A nanobody against an araC/xylS-type domain, one swap at a time

The target is the HTH araC/xylS-type domain-containing protein from Paenibacillus, possibly one domain of a longer protein, and the binder is a nanobody; each chain is numbered straight through from its first residue.

Target sequence: MERQYRYFERIIAYMEGNYMKDLSLEQLCAEVSLSTTYVNHILKSCTHRTFIHVLNEIRIKKACEYLEDDRLKVREIAEKTGFRSSKYFIKIFKDMQGVTPGQYKR

Starting binder sequence: QVQLQESGGGLVQAGGSLRLSCAASGTTSSINTMGWYRQAPGKERELVAGIFGKSYILYADSVKSRFTISRDNAKNTVYLQMNSLKPEDTAVYYCAALDSSENYLLYWGQGTQVTVSS

Here is the predicted structure of the unmutated complex.
Amino acid sequence: MERQYRYFERIIAYMEGNYMKDLSLEQLCAEVSLSTTYVNHILKSCTHRTFIHVLNEIRIKKACEYLEDDRLKVREIAEKTGFRSSKYFIKIFKDMQGVTPGQYKR
Amino acid sequence: QVQLQESGGGLVQAGGSLRLSCAASGTTSSINTMGWYRQAPGKERELVAGIFGKSYILYADSVKSRFTISRDNAKNTVYLQMNSLKPEDTAVYYCAALDSSENYLLYWGQGTQVTVSS
């Protein structure tokens, strides 16, 4: 129990520091010195979610913070939060927030 | 090096609300993860809600939508708002903090009793 949460903290801390990059599960595993099997086990046990889902949750939370700045365009926010395209960003944002980034901004 | 002080527990009727607070003091600069665990008689201690890292929040399935965890970073204080309380929520509630600078040491508070009567 206690060891599982220590590993989970390391995983989340790394993802929160690197969400804006093209971050892969392989890179995360190398950094925390754990196998992909074990990292997936930790994420499933703690969150019931996949690596990509957790990464997108972190990215969308940061996007909501950026949307408070009226000077940033949706495309710029997608880039700043690590999404490869604005189209994908808008889809994931709507899936998680219930509204588009444009609607959220207003 | 870190002390945790819980408050806000007590006796409440089913359907009622309580708000727990946990203030961290001491050498807190490396405390990022804080949360709430509970232990009912004869059961193992379980995670209720936690803020992991800067802002990643987990809830136990049994409390989802009824409980809300929040943090005031300026006060090093974490809160647990407990709404729609059920007799099954009766337990000792413990604050926990993870210190990443000291090999990820886990600190525990003394616990606060929450009792929900029917």

Every structure and every binding effect described here is computed by a model, not measured, so whether any of these designs really binds is unknown.

The first step tries Y104D in CDR3, the third binding loop of the nanobody. The incumbent, meaning the best design so far, is at this point the starting design. Its Y104 lies against R6, E9 and R10 of the target and also makes a hydrogen bond to R6 through its backbone. There is reason to expect that Y104D makes binding to the target neither stronger nor weaker, so the incumbent stays. In the model, D104 keeps only slight contact with the target's R6 and R10. A plausible reading is that a negative charge near two arginines offsets the loss of the tyrosine's broad contact.

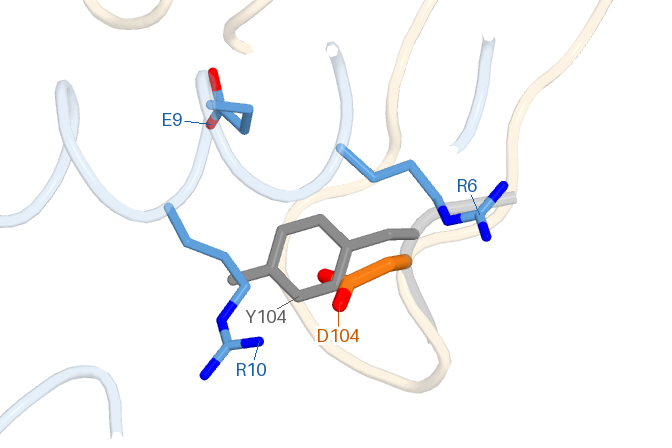
Close-up of Y104D with target residues R6, E9 and R10; the old side chain is gray, the new one orange and the target's residues blue. The close-ups each come from a single predicted structure, whose polar contacts are dashed; the text goes by what most predictions agree on, which may be fewer bonds.

The second step moves to CDR2 with L58I. The binder's L58 sits against F8, C46 and T47 of the target. Provided L58I is present, the binder's hold on the target is predicted to stay about the same, and the incumbent is kept. I58 still rests on F8 and C46 but no longer on T47. Leucine and isoleucine are equally greasy and equal in size, which probably explains why the exchange costs so little.

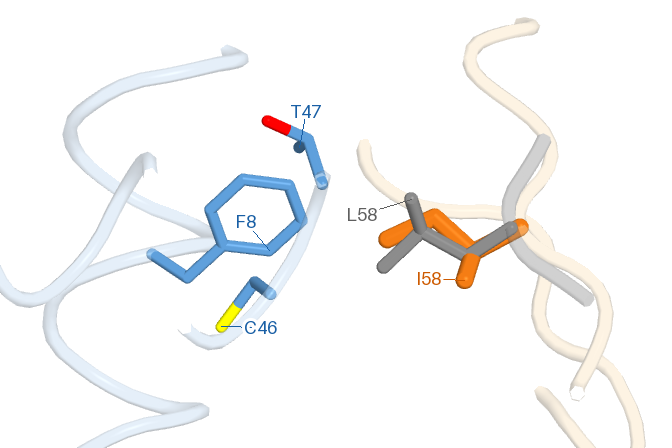
Close-up of L58I with target residues F8, C46 and T47.

The third step stays at that position with L58K, replacing the same leucine and its contacts with F8, C46 and T47. Our calculations indicate that L58K strongly disfavors complex formation with the target, and the incumbent stands. The model finds no reliable placement for the lysine, so there are no new contacts to read. The likely trouble is a charged side chain where a nonpolar one had been resting on the target's F8.

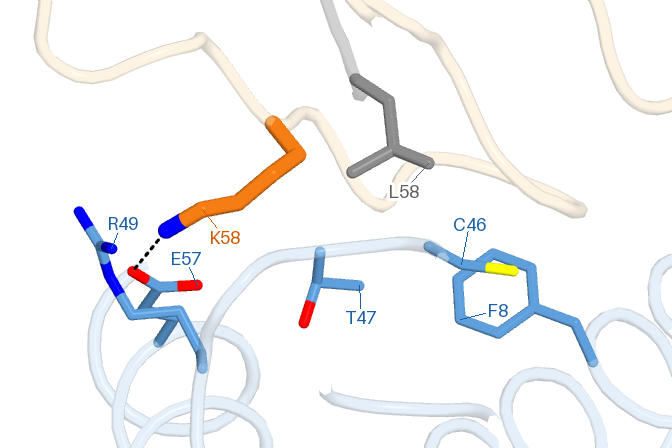
Close-up of L58K with target residues F8, C46, T47, R49 and E57.

The fourth step is Y56K, also in CDR2. The binder's Y56 reaches many target residues at once: it lies against F8, I12, T47, V54, E57 and I58, and it hydrogen-bonds to E57. The Y56K variant should bind the target much less tightly than the incumbent, which therefore remains. Again the model gives no placement that can be trusted. Lysine might be drawn to the acidic E57, but it has no aromatic ring to cover the nonpolar residues around it, and that loss probably dominates.

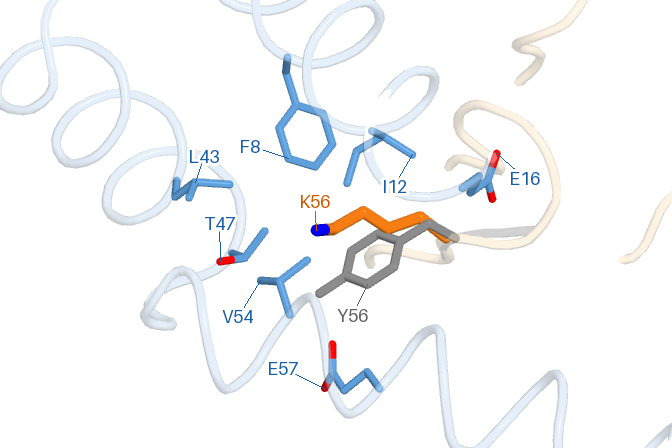
Close-up of Y56K, laid onto the earlier design's pose, with target residues F8, I12, E16, L43, T47, V54 and E57.

The fifth step returns to position 58 with L58D, again replacing the leucine that touches the target's F8, C46 and T47. The predicted effect of L58D on binding is strongly negative, and the incumbent is unchanged. As with lysine, the model cannot settle the new side chain. Lysine and aspartate carry opposite charges, so the sign of the charge is probably not the issue; having a charge here at all seems to be.

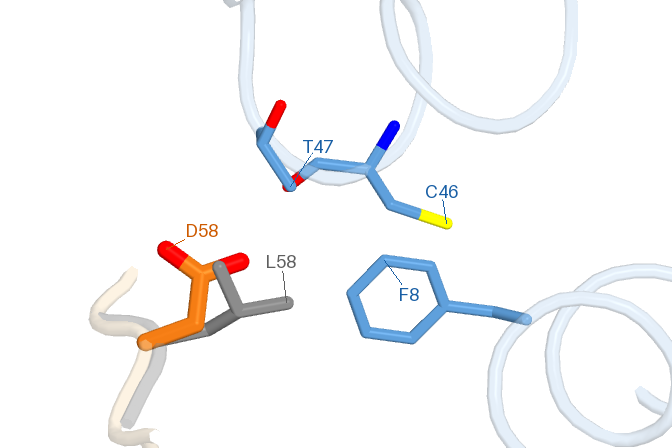
Close-up of L58D, laid onto the earlier design's pose, with target residues F8, C46 and T47.

The sixth step is T33S in CDR1. The binder's T33 makes a hydrogen bond to the target's E9. There is reason to expect that T33S makes binding to the target stronger, and the variant becomes the new incumbent. S33 itself has only marginal contact with E9, but two binder neighbors now engage that residue: N32 hydrogen-bonds to it and F52 lies against it. Serine is smaller than threonine, which may leave these neighbors more room.

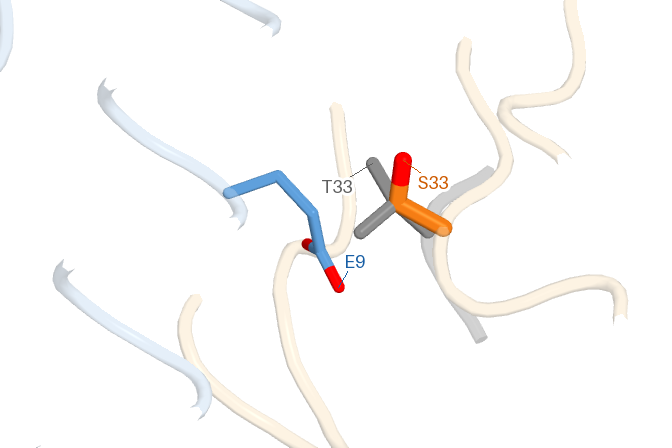
Close-up of T33S with target residue E9.

The seventh step, built on the design with S33, is L105Q in CDR3. The binder's L105 has no lasting contact with the target. Provided L105Q is present, the binder's hold on the target should be unchanged, so the incumbent stays. Q105 finds no lasting contact either. Elsewhere, the binder's W108 gains a hydrogen bond to the target's E2, while the binder's K64 comes near the target's R49, which is also positive. A residue that touches nothing can plausibly change its polarity at little cost.

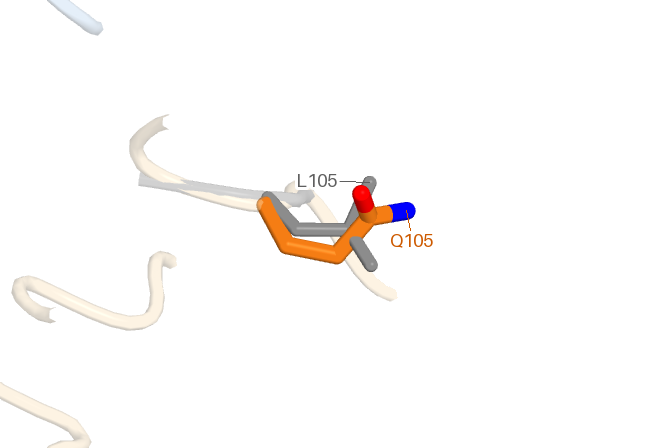
Close-up of L105Q, with no target residue near enough to be drawn.

The eighth step is G53A in CDR2. The binder's G53 hydrogen-bonds to the target's E9 through its backbone. Our calculations indicate that G53A disfavors complex formation with the target, and the incumbent is kept. A53 keeps the backbone bond and adds contact with the target's I12 and A13. However, the binder's N32 loses its hydrogen bond to E9, and K54 and S55 lose their backbone bonds to E16. Even one added methyl group may be enough to shift this closely fitted loop.

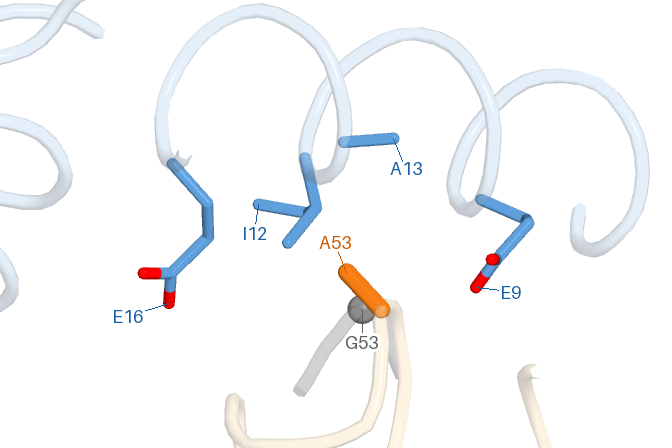
Close-up of G53A with target residues E9, I12, A13 and E16.

The ninth step is S33K in CDR1, at the serine that only grazes the target's E9. The S33K variant should bind the target less tightly than the incumbent, which stays in place. This is instructive, because K33 does form a salt bridge with E9. In exchange, the binder's N32 loses its hydrogen bond to E9, Y56 loses contact with T47, and K64 sits near the like-charged R49. The long lysine probably gains its own contact at its neighbors' expense.

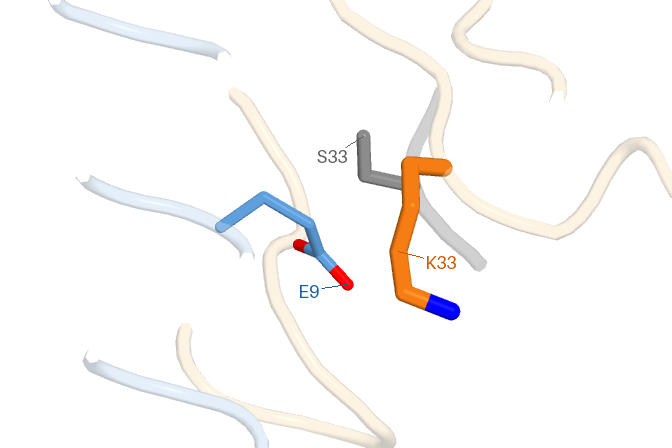
Close-up of S33K with target residue E9.

The tenth step is L98I in CDR3. The binder's L98 rests against the target's E9. The predicted effect of L98I on binding is positive, and the design carrying both S33 and I98 becomes the incumbent. I98 touches E9 just as the leucine did. The visible changes are around it: the binder's S33 now rests on E9, and N103 and Y104 each make a backbone hydrogen bond to R6. Since the two side chains are the same size, the difference probably lies in shape, with isoleucine branching closer to the backbone.

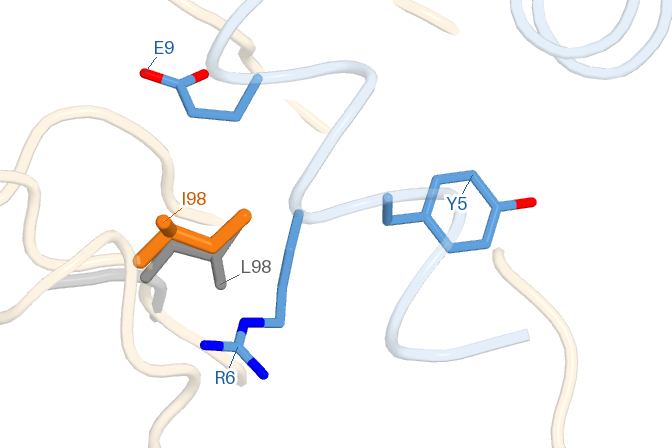
Close-up of L98I with target residues Y5, R6 and E9.

The eleventh step tries L105Q again, now with I98 in place. Here the binder's L105 makes slight contact with the target's R6. There is reason to expect that L105Q makes binding neither stronger nor weaker, and the incumbent stays. Q105 has no lasting contact with the target. The brush with R6 was probably too light to matter, in keeping with the earlier test of this swap.

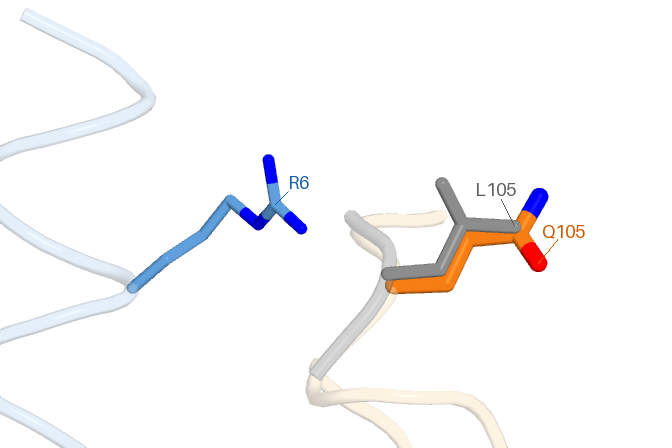
Close-up of L105Q, in the design with I98, with target residue R6.

The twelfth step, S33T, puts the original threonine back while keeping I98. The binder's S33 rests against the target's E9. Provided S33T is present, the binder's hold on the target is predicted to loosen greatly, so the incumbent remains. T33 both touches E9 and hydrogen-bonds to it, and I98 gains contact with R6, yet F52 loses its contact with I12. As with lysine at this position, a direct bond to E9 does not make up for a larger side chain, which may crowd its neighbors.

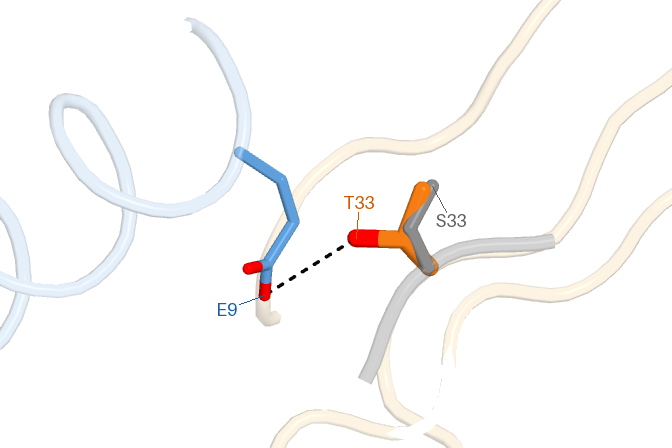
Close-up of S33T with target residue E9.

The thirteenth step is N32T in CDR1. The binder's N32 hydrogen-bonds to the target's E9. Our calculations indicate that N32T is neutral toward complex formation with the target, and the incumbent is retained. T32 makes a hydrogen bond to E9 as well, so the swap probably preserves what the asparagine was contributing.

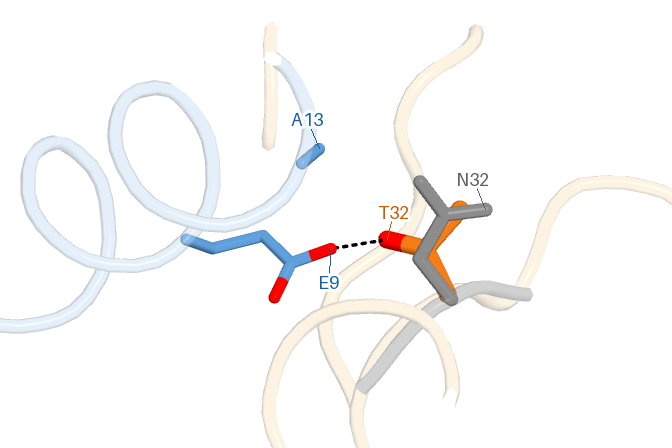
Close-up of N32T with target residues E9 and A13.

The fourteenth step is I98V in CDR3. The binder's I98 rests against the target's E9. The I98V variant should bind the target far less tightly than the incumbent, which stays. V98 still touches E9, and Y104 gains contact with A13. But S33 no longer rests on E9, and the backbone hydrogen bonds from S55 to K61 and from N103 to R6 disappear. Valine is branched like isoleucine but smaller, so it may not fill the space well enough to support the loops around it.

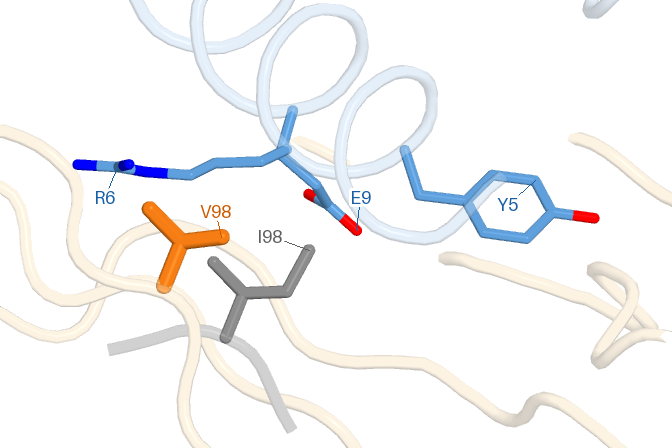
Close-up of I98V with target residues Y5, R6 and E9.

The fifteenth step is N32S, at the same asparagine that hydrogen-bonds to the target's E9. The predicted effect of N32S on binding is neutral, and the incumbent stands. S32 also hydrogen-bonds to E9. Asparagine, threonine and serine are all small, polar and uncharged, and that shared character appears to be what counts.

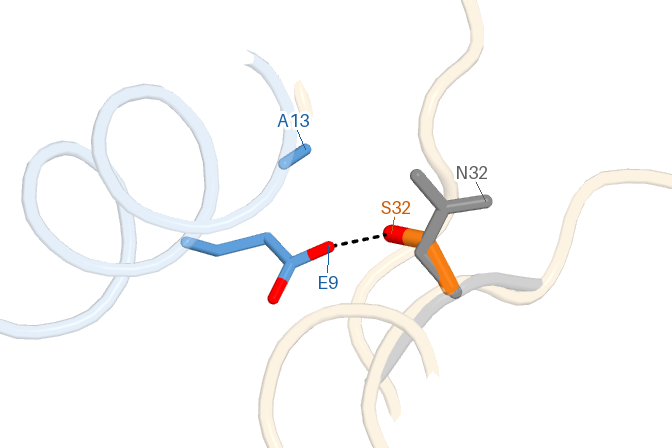
Close-up of N32S with target residues E9 and A13.

The sixteenth step is L106I in CDR3. The binder's L106 lies against E2 and R6 of the target. There is reason to expect that L106I leaves binding neither stronger nor weaker, and the incumbent is kept. I106 touches the same two residues, as one might expect from a nonpolar side chain of equal size.

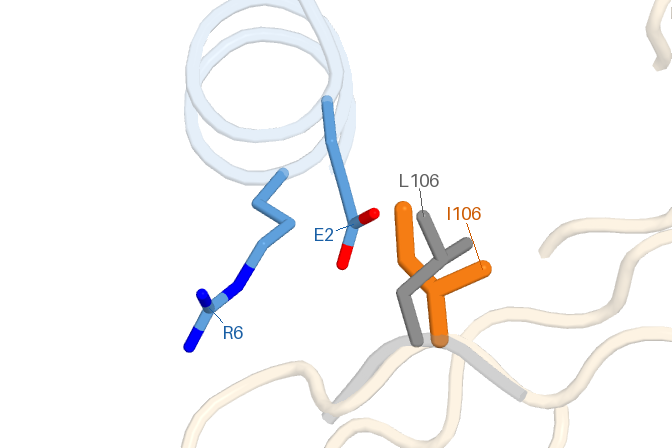
Close-up of L106I with target residues E2 and R6.

The seventeenth step is I98P, at the isoleucine that rests on the target's E9. Provided I98P is present, the binder's hold on the target is predicted to loosen greatly, and the incumbent stays. P98 has little contact with E9. New hydrogen bonds appear from S33 to E9, S55 to E16 and Y104 to R10, but S33 and Y104 no longer lie against E9, and N103 loses its backbone bond to R6. Proline's rigid ring probably does not suit the loop here.

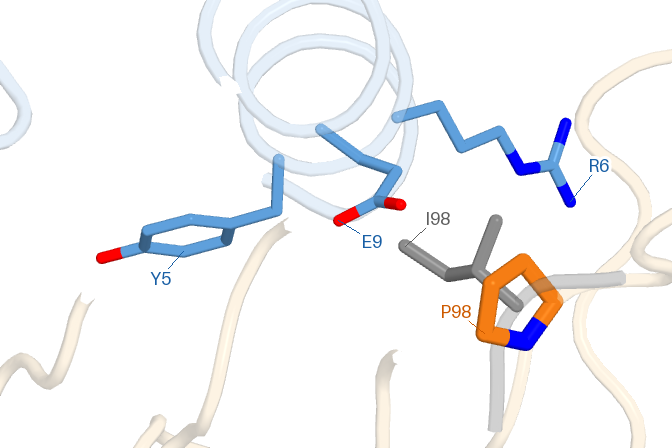
Close-up of I98P with target residues Y5, R6 and E9.

The eighteenth step is F52L in CDR2. The binder's F52 lies against Y5, F8, E9 and I12 of the target. Our calculations indicate that F52L strongly disfavors complex formation with the target, so the incumbent is unchanged. L52 keeps F8 and I12 but loses Y5 and E9. Around it, S33 loses E9, L47 loses Y5 and Y56 loses F8, while K64 sits near the like-charged R49. Leucine is nonpolar but smaller and not aromatic, and probably cannot span the same surface.

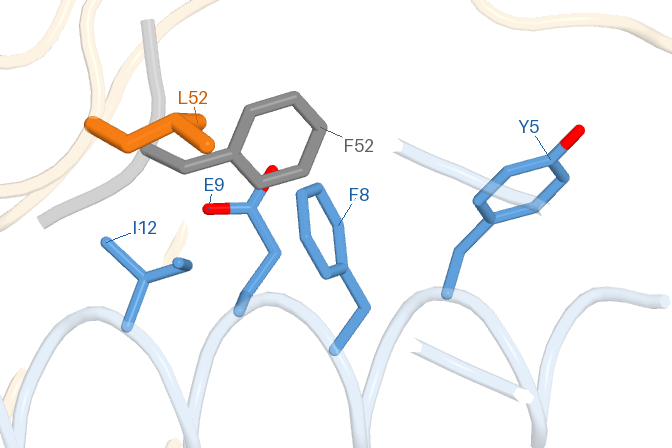
Close-up of F52L with target residues Y5, F8, E9 and I12.

The best design overall is therefore the starting nanobody with T33S/L98I, and it is predicted to bind far more strongly than the start.

Final binder sequence: QVQLQESGGGLVQAGGSLRLSCAASGTTSSINSMGWYRQAPGKERELVAGIFGKSYILYADSVKSRFTISRDNAKNTVYLQMNSLKPEDTAVYYCAAIDSSENYLLYWGQGTQVTVSS

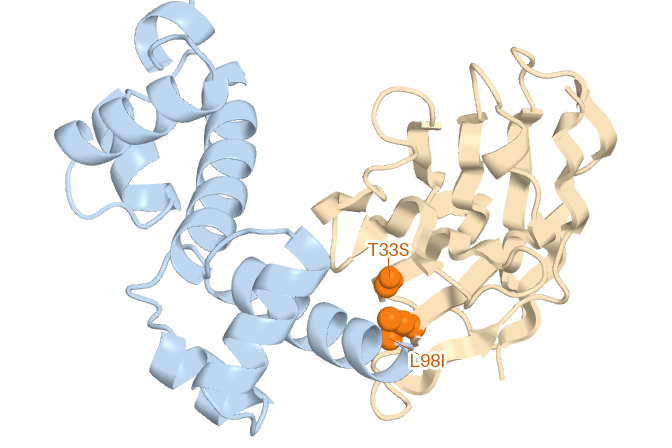
The whole final complex, with the target pale blue, the binder pale orange and the side chains that differ from the start shown as orange spheres.

What this target wants, as far as the predictions go, is a binder that covers its nonpolar patch around F8 and I12 while fitting closely around E9. For the patch, they favor an aromatic side chain at 52, where leucine falls well short, and tyrosine at 56, where lysine does. At 58 they favor an uncharged, nonpolar side chain: leucine and isoleucine serve about equally, while either charge is heavily penalized.

Around E9, the predictions favor small residues. Serine at 33 beats threonine with either residue tested at 98, and it beats lysine despite the salt bridge. Glycine at 53 is preferred to alanine. Position 98 is the most exacting: isoleucine is favored over leucine, and clearly over valine and proline, although most of these side chains touch E9, so the reason probably lies partly in the neighboring contacts. Position 32 accepts any of the three small polar residues tried, each bonding to E9.

Other positions are more forgiving. Y104D, L105Q and L106I are all predicted to be neutral, though Y104D was tried only in the starting design. The main things to avoid are charge at 56 or 58, added bulk at 33 or 53, and the assumption that one new bond to E9 pays for contacts lost around it.